Q: How does a small protein grip a surface made mostly of strands, where exposed backbone and greasy side chains lie among charged groups?

A: It has to pair with the backbone, cover the nonpolar patches and accommodate the charges together. Here the target is an RNase A-like domain-containing protein from Pandoraea pulmonicola, and the partner is a 70-residue minibinder. All structures and changes in binding described are predictions, not measurements.

Q: The target sequence is: MSEEDLANRLATSNVSSASTFADRATAETAVSAAVNSNKPAIQSYLSGKSSGYLAIEYTSPTPVGTSLNRGATSATSVNNVRVVITKDPTMSTSYRIVTGYPYQ

The binder starts as: ELYFDLTGPASTAEEAARRLAEARLGLPVVSVSSFEFEDEGRRILDFEFEFRDRGRKRTVLVYVRVRDED

Predicted starting complex, target first:
Amino acid sequence: MSEEDLANRLATSNVSSASTFADRATAETAVSAAVNSNKPAIQSYLSGKSSGYLAIEYTSPTPVGTSLNRGATSATSVNNVRVVITKDPTMSTSYRIVTGYPYQ
Amino acid sequence: ELYFDLTGPASTAEEAARRLAEARLGLPVVSVSSFEFEDEGRRILDFEFEFRDRGRKRTVLVYVRVRDED
């Protein structure tokens, strides 16, 4: 996704950031790493009573994508990944991944 | 993490989320960033509020489900 595409997303929304992974393979690797690095937090979340989301995070040693903040002149290469999960009793894991995005 | 359904216009989401985050920690917000995503056809706003707690960075994430705009 180009810097122009990120700018268009910011122009049509009221959020402060838009971001994209470098490619699908990078996204899959980053999401897998986030899950594997946070298994105790996921188990705690699944055992608890929360009906909301859990955010799990992973910092890659190499950039995973780009982020454009509202007001910035150019997008930035970023290493952090946030993955949002929700409980889903229909899944064998009892959760599903809702989204993942790189962030600054 | 905090989560709620917004009963007002999407433009009110950040202030509502900020009030919840400040109540959770008892501290004022230092900065905020936001993203959006979709879950089951619903638009969700993801607010990241940053706090300074005794010189250390703390973060509260608040997710707000908004109504579709017509």

How do they meet?

A: The binder's second strand pairs with the target's backbone at Ser16 and Ser17, while its side chains reach toward the target's Tyr53, Val84, Arg96 and Tyr101. Each round is compared with the parent sequence, the best design so far. Changed residues always belong to the binder, and the partners they touch to the target.

Q: The first round changes Glu40 to Tyr and Arg43 to Thr. Glu40, in a loop, forms a salt bridge with Arg96, and Arg43 grazes Asn14. What happens?

A: The predicted effect is neutral, so the parent sequence stays. Tyr40 still leans on Arg96, and Thr43 has no steady partner. The salt bridge seems dispensable.

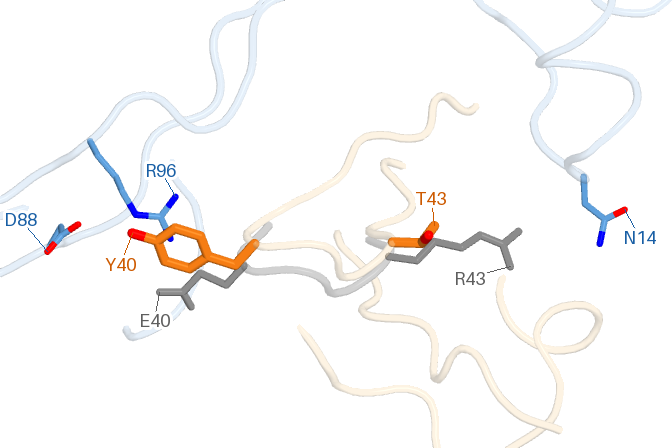
Glu40 to Tyr and Arg43 to Thr near Asn14, Asp88 and Arg96, with old side chains gray, new ones orange and target residues blue. Here and below, any dashes link polar atoms that lie close in one sampled model; some don't hold up in repeat predictions, and the text doesn't count them.

Q: What about Ala10 to Ile, Glu38 to Val and Asp39 to Glu? Ala10 brushes Asn14, and Glu38 brushes Val98. Asp39, on the second strand, hydrogen-bonds to Tyr53, touches Val98 and pairs with Arg96.

A: These are predicted to destabilize the complex and are dropped. No reliable binding arrangement emerges. The longer Glu39 may misplace its carboxylate, though the other changes could contribute.

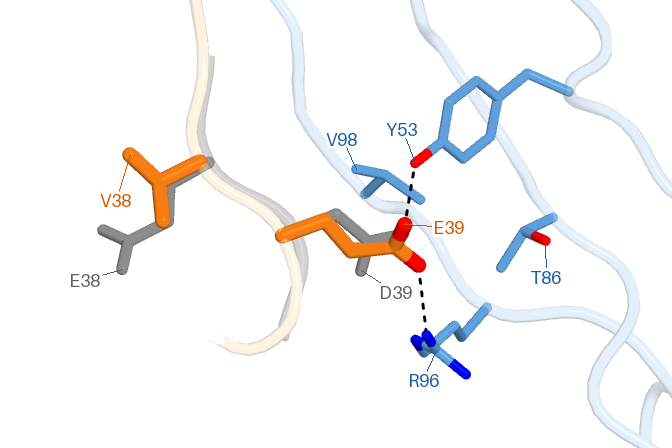
Asp39 to Glu and Glu38 to Val, with the target's Tyr53, Arg96 and Val98.

Q: Suppose Asp39 changes to Asn, and Phe35 to Lys. Phe35, also on the second strand, rests against Ser17, Tyr101 and Tyr103.

A: The predicted effect is strongly negative, and both are discarded. The binder's placement becomes uncertain. Removing the charge that faces Arg96 and putting a charge among aromatic rings could each be costly.

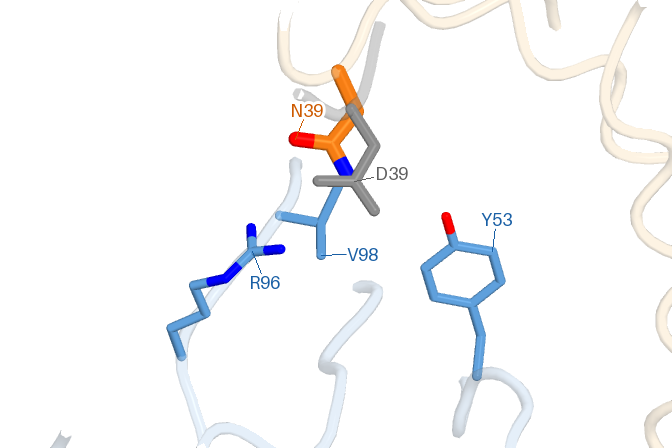
Asp39 to Asn, laid onto the earlier pose, with the target's Tyr53, Arg96 and Val98.

Q: And Glu40 to Arg alone, at the position that pairs with Arg96?

A: This is predicted to stabilize the complex and enters the parent sequence. Arg40 lies against Arg96 despite their like charges and forms a salt bridge with Asp88. That bridge may help, but contacts also shift elsewhere: the binder's Asp5 and Arg65 gain backbone hydrogen bonds to Tyr53 and Ser51, while Glu1 loses its bond to Ala55.

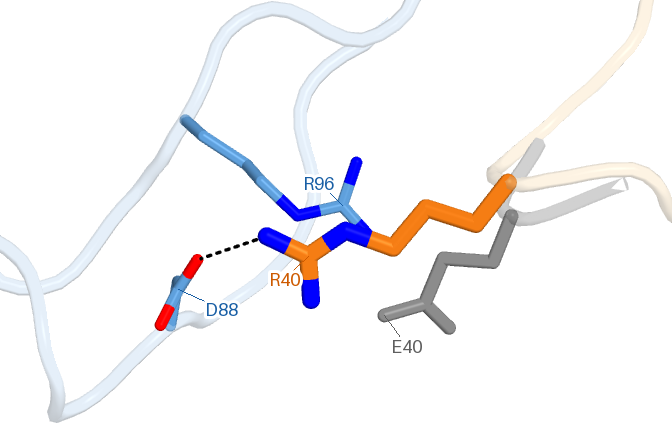
Glu40 to Arg, with the target's Asp88 and Arg96.

Q: Next come Arg40 to Lys and Leu61 to Ile. Arg40 reaches Asp88, and Leu61, on the fourth strand, lies against Arg82.

A: The predicted effect is negative, so neither is kept. Lys40 stays near Arg96 without bridging to Asp88, and Ile61 only skims Ala55 and Arg82. Uncompensated repulsion or looser packing could explain it.

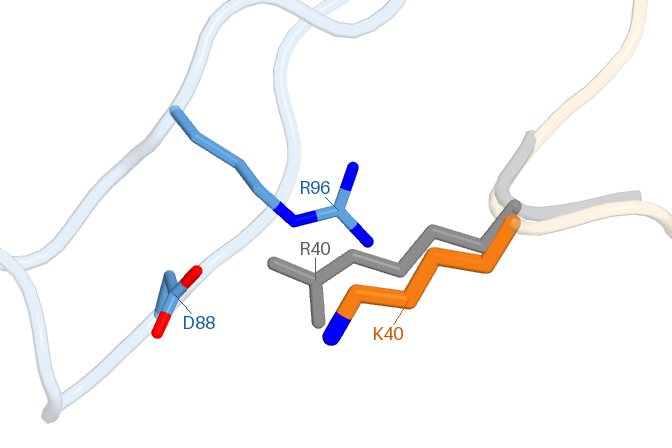
Arg40 to Lys, with the target's Asp88 and Arg96.

Q: How do Ser33 to Gln, Phe35 to Met and Arg40 to Trp fare? Ser33 grazes Ser16 and Ser17, Phe35 covers Ser17, Ala18 and Tyr101, and Arg40 contacts Asp88 and Arg96.

A: They are predicted to destabilize the complex greatly and are set aside. No dependable pose remains. Flexible methionine may be a poor substitute for a flat ring, but the causes cannot be separated.

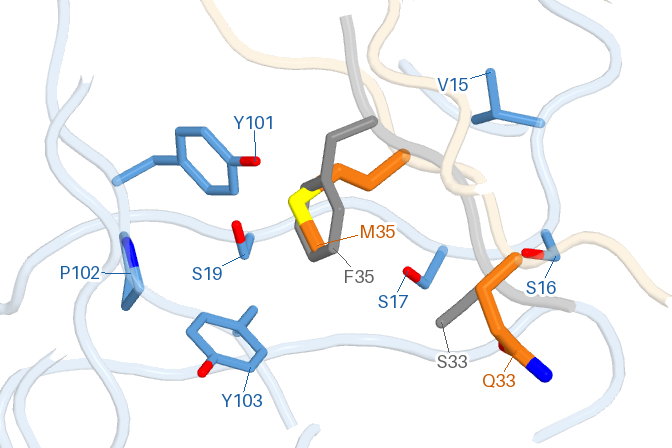
Phe35 to Met and Ser33 to Gln, with target residues including Ser16, Ser17, Tyr101 and Tyr103.

Q: What of Phe37 to Gln? This second-strand ring sits against Val84, Val98 and Thr99.

A: The predicted effect is strongly negative, and Phe37 stays. This change alone leaves the binder without a well-defined position, probably because a polar amide covers the valines poorly.

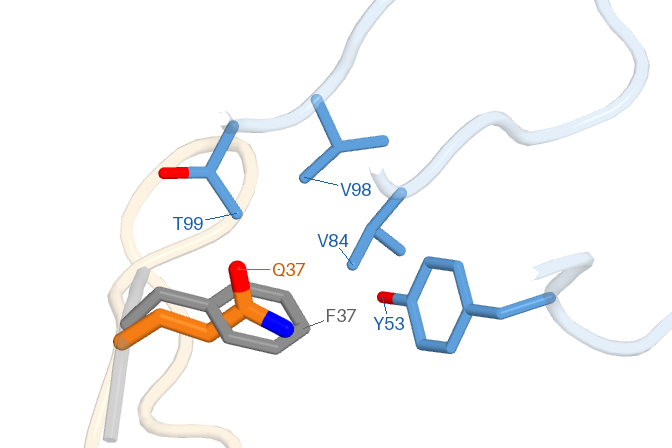
Phe37 to Gln, laid onto the earlier pose, with the target's Tyr53, Val84, Val98 and Thr99.

Q: Consider Ser33 to Tyr with Tyr63 to Asn. Ser33 lightly touches Ser16 and Ser17, while Tyr63, on the fourth strand, contacts Tyr53 and Val84.

A: The pair is predicted to destabilize the complex and is dropped. Tyr33 meets Ser16 and hydrogen-bonds to Ser17, but Asn63 merely brushes Thr99 and Tyr101. Lost aromatic packing plausibly outweighs the gain.

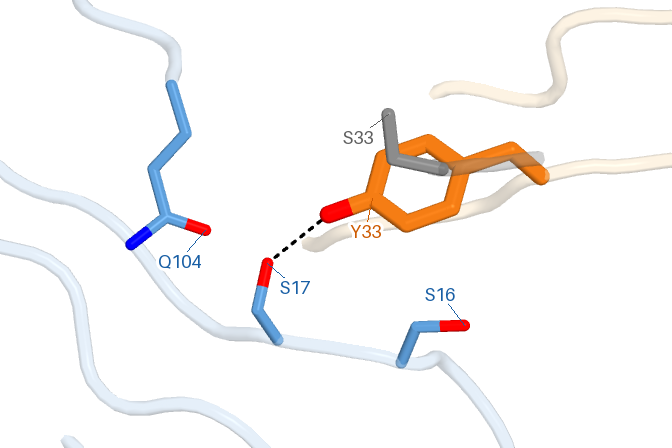
Ser33 to Tyr, with the target's Ser16, Ser17 and Gln104.

Q: What about Glu1 to Trp? The binder's first residue now sits near the like-charged Glu57.

A: The predicted effect is negative, so Glu1 remains. Trp1 rests on Glu57, and the binder's Arg65 loses its bond to Ser51. Relieving repulsion would seem helpful, and the contacts offer no clear explanation.

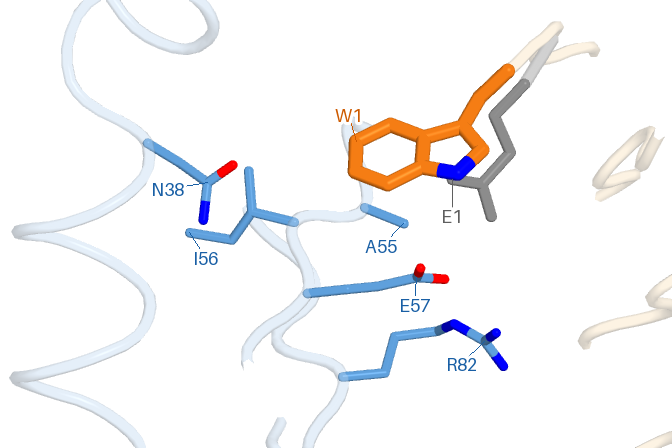
Glu1 to Trp, with target residues including Ala55, Glu57 and Arg82.

Q: Now take Tyr3 to Phe and Ser34 to Glu. Tyr3, on the first strand, touches Leu54 and Ala55 and hydrogen-bonds to Ala55's backbone. Ser34 touches Val15 and pairs with the backbone of Ser16 and Ser17.

A: Together they are predicted to destabilize the complex, and neither is retained. Phe3 keeps only Leu54. Glu34 reaches Asn14 but loses the Ser17 pairing and the side-chain bond to Ser16. Packing also loosens at binder positions 35, 61 and 63, suggesting a wider disturbance.

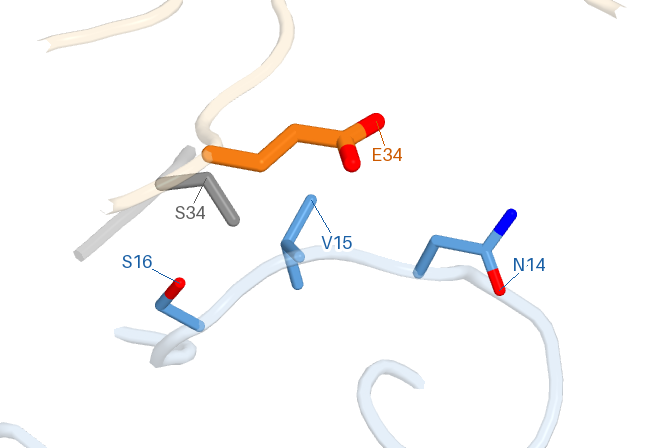
Ser34 to Glu, with the target's Asn14, Val15 and Ser16.

Q: And Tyr3 to Phe with Ile44 to Met? Tyr3 bonds to Ala55, and Ile44, on the third strand, rests on Tyr53.

A: The predicted effect is negative, leaving the parent sequence unchanged. Phe3 touches Leu54 and Ala55 without the hydrogen bond, and Met44 still meets Tyr53. The missing hydroxyl or methionine's flexibility might be responsible.

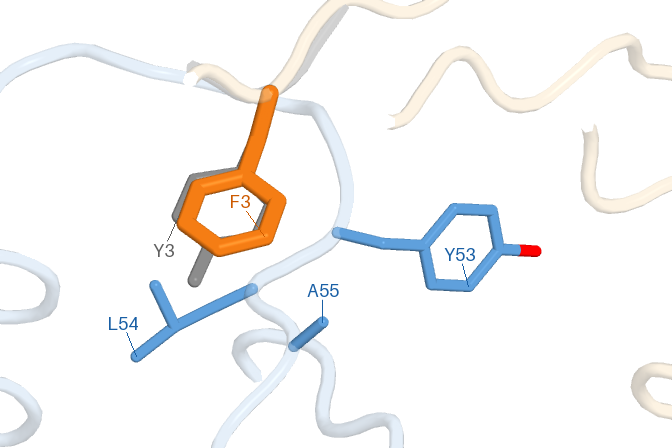
Tyr3 to Phe, with the target's Tyr53, Leu54 and Ala55.

Q: What follows from Leu61 to Arg and Tyr63 to Phe? Leu61 contacts Arg82, and Tyr63 contacts Tyr53 and Val84.

A: They are predicted to stabilize the complex, and both join the parent sequence. Arg61 lies along Ala55 and Arg82 and forms a salt bridge with Glu57, while Phe63 preserves the ring's contacts. The bridge may outweigh repulsion from Arg82, though neither change is tested alone.

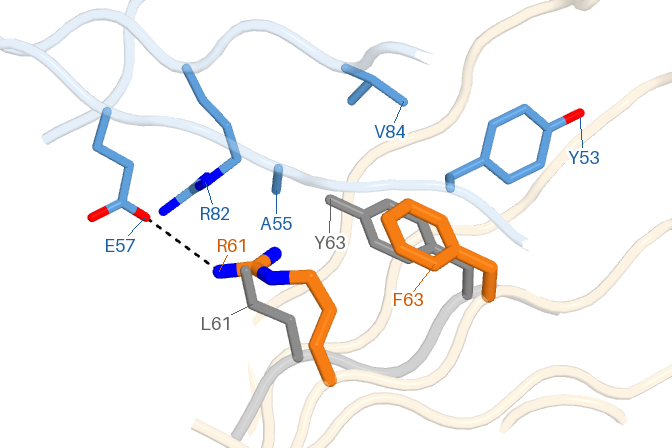
Leu61 to Arg and Tyr63 to Phe, with the target's Tyr53, Ala55, Glu57, Arg82 and Val84.

Q: How about Tyr3 to Asn? The ring touches Leu54 and bonds to Ala55's backbone.

A: The predicted effect is negligible, and Tyr3 stays. Asn3 only skims Tyr53, Leu54 and Ala55, but the binder's Asp5 regains a bond to Tyr53's backbone, perhaps compensating.

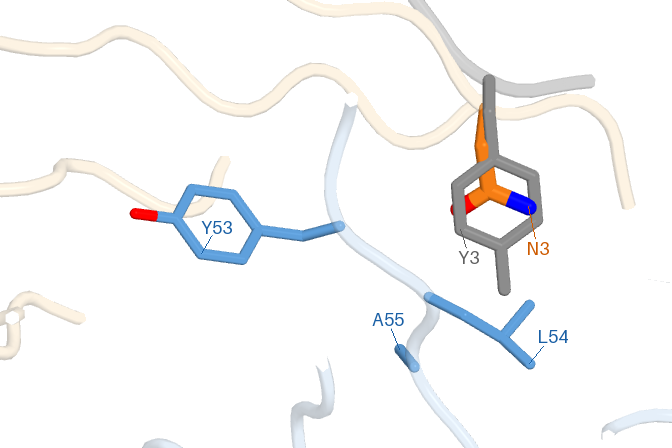
Tyr3 to Asn, with the target's Tyr53, Leu54 and Ala55.

Q: Then come Ala10 to Gly and Phe63 to Trp. Ala10, in the helix, grazes Asn14, and Phe63 covers Tyr53 and Val84.

A: These are predicted to destabilize the complex and are left behind. Gly10 has no steady contact. Trp63 keeps Tyr53 but trades Val84 for Leu54 and Ala55, and Arg61 loses Ala55. The larger ring may fit poorly, or glycine may loosen the helix.

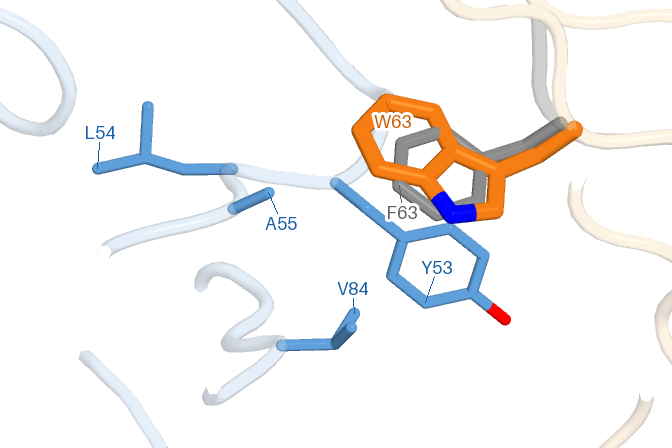
Phe63 to Trp, with the target's Tyr53, Leu54, Ala55 and Val84.

Q: What about Ser34 to Thr and Arg40 back to Glu? Ser34 pairs with Ser16 and Ser17, and Arg40 bridges to Asp88.

A: The predicted effect is about neutral, so the parent sequence stands. Thr34 keeps Val15 and the backbone pairing with Ser16, though not Ser17, and Glu40 again bridges to Arg96. Either charge at position 40 can apparently find a partner.

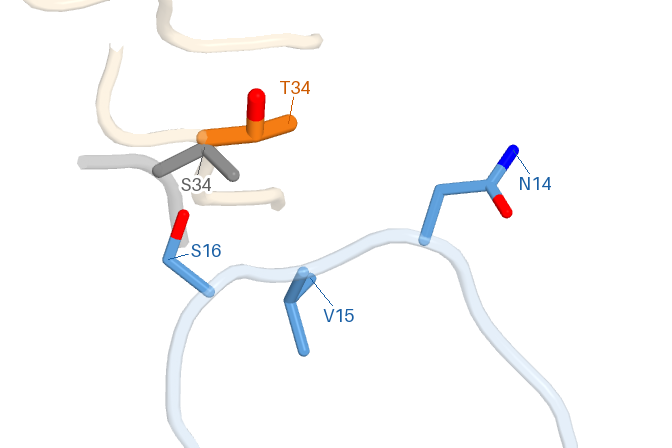
Ser34 to Thr, with the target's Asn14, Val15 and Ser16.

Q: Suppose Thr12 changes to Gln, Glu36 to Gln and Ile44 to His. Thr12 has no steady partner, Glu36 brushes Ser13 and Val15, and Ile44 rests on Tyr53.

A: The predicted effect is positive, and all three are carried forward. Gln12 stays clear of the target, Gln36 settles against Val15, and His44 both touches and hydrogen-bonds to Tyr53. The binder's Ala10 backbone bonds to Asn14 and Leu45 reaches Val15, although Arg40 loses Asp88. A neutral neighbor for Val15 and a polar ring for Tyr53 may both help.

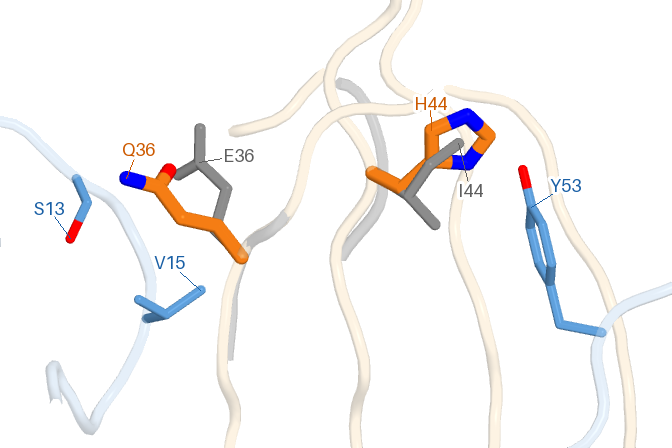
Glu36 to Gln and Ile44 to His, with the target's Ser13, Val15 and Tyr53.

Q: And Glu1 to Asn, Tyr3 to Asn and Leu6 to Ile? Of these, only Tyr3 steadily touches the target, at Leu54 and Ala55.

A: They are predicted to leave the complex about as stable and are not adopted. Asn1 and Ile6 find no partner, while Asn3 and Asp5 bond to Tyr53's backbone. This edge seems to allow alternative hydrogen bonds.

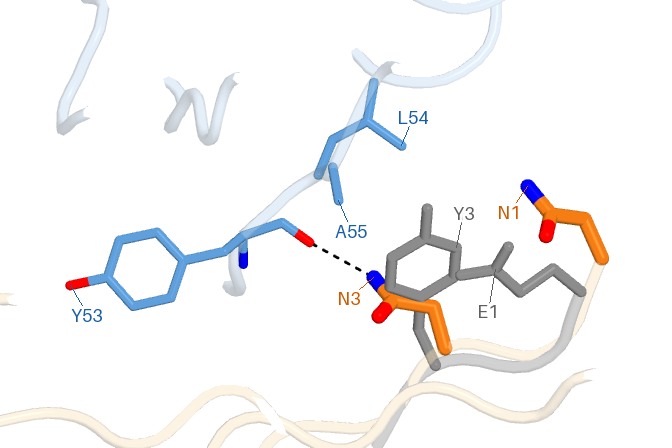
Tyr3 to Asn and Glu1 to Asn, with the target's Tyr53, Leu54 and Ala55.

Q: What about Ala16 to Leu, a helix position with no steady target contact?

A: The predicted effect is negligible, and Ala16 remains. Leu16 makes no lasting contact either, which probably explains the indifference.

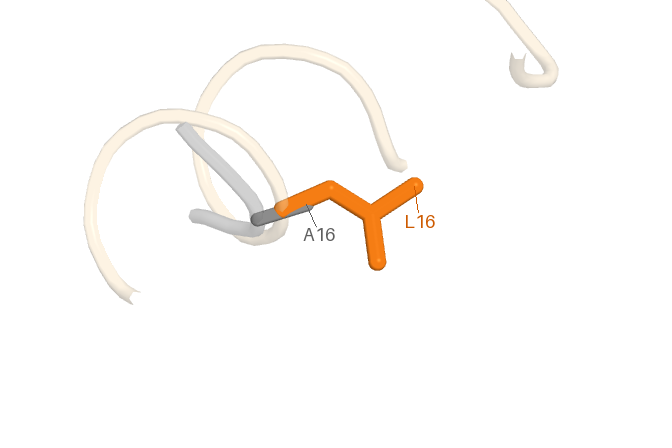
Ala16 to Leu, with no target residue close enough to be drawn.

Q: Consider Phe35 to Gln, Asp46 to Leu and Arg61 to His. Phe35 covers Ser17, Ala18, Tyr101 and Tyr103, Asp46 hydrogen-bonds to Tyr101, and Arg61 bridges to Glu57.

A: They are predicted to destabilize the complex sharply and are discarded. Gln35 bonds to Ser19 and keeps only Tyr101 of its former neighbors. Leu46 gives up the hydrogen bond and meets Arg82, and His61 offers Glu57 a hydrogen bond in place of the salt bridge. These losses probably add up.

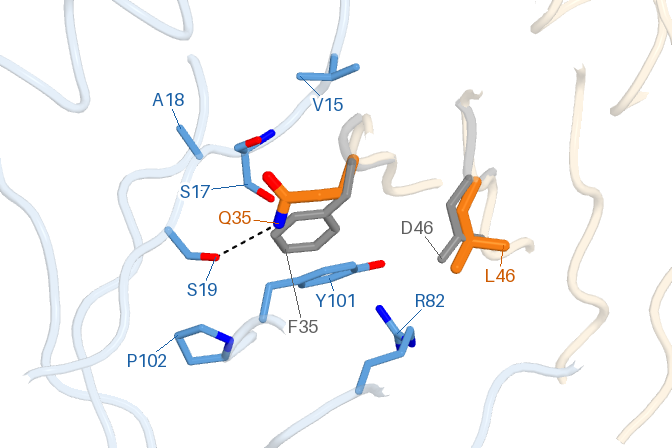
Phe35 to Gln and Asp46 to Leu, with target residues including Ser17, Ser19, Arg82 and Tyr101.

Q: Which design comes out best?

A: It carries Gln12, Gln36, Arg40, His44, Arg61 and Phe63, and is predicted to stabilize the complex greatly relative to the start, with a confidently modelled interface. Its sequence is: ELYFDLTGPASQAEEAARRLAEARLGLPVVSVSSFQFEDRGRRHLDFEFEFRDRGRKRTVRVFVRVRDED

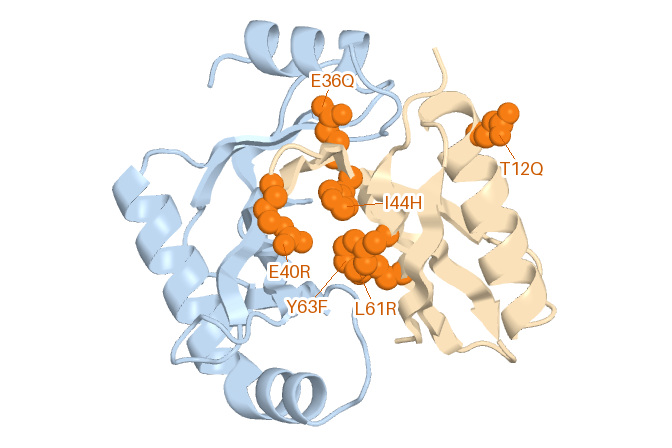
The final complex, with the target pale blue, the binder pale orange and side chains that differ from the start as orange spheres.

Q: What does this target want from a binder?

A: The predictions favor a strand paired with the target's Ser16 and Ser17, with a small hydroxyl side chain at binder position 34 and phenylalanines at 35 and 37. Phe37, over the target's valines, has the clearest support, since Phe35 is only changed alongside other residues. Phe63 suits Tyr53 and Val84.

Around those rings, the predictions favor matched polar groups: Asp39 for Tyr53 and Arg96, His44 for Tyr53, Arg61 for Glu57, and neutral Gln36 beside Val15. Asp46 and Glu48 keep their partners, Tyr101 and Arg82, while positions 3 and 40 allow some variety. The predictions argue against polar replacements for the central rings and, more tentatively because other changes accompany them, against altering Asp39, enlarging position 63 to tryptophan or putting glutamate at 34.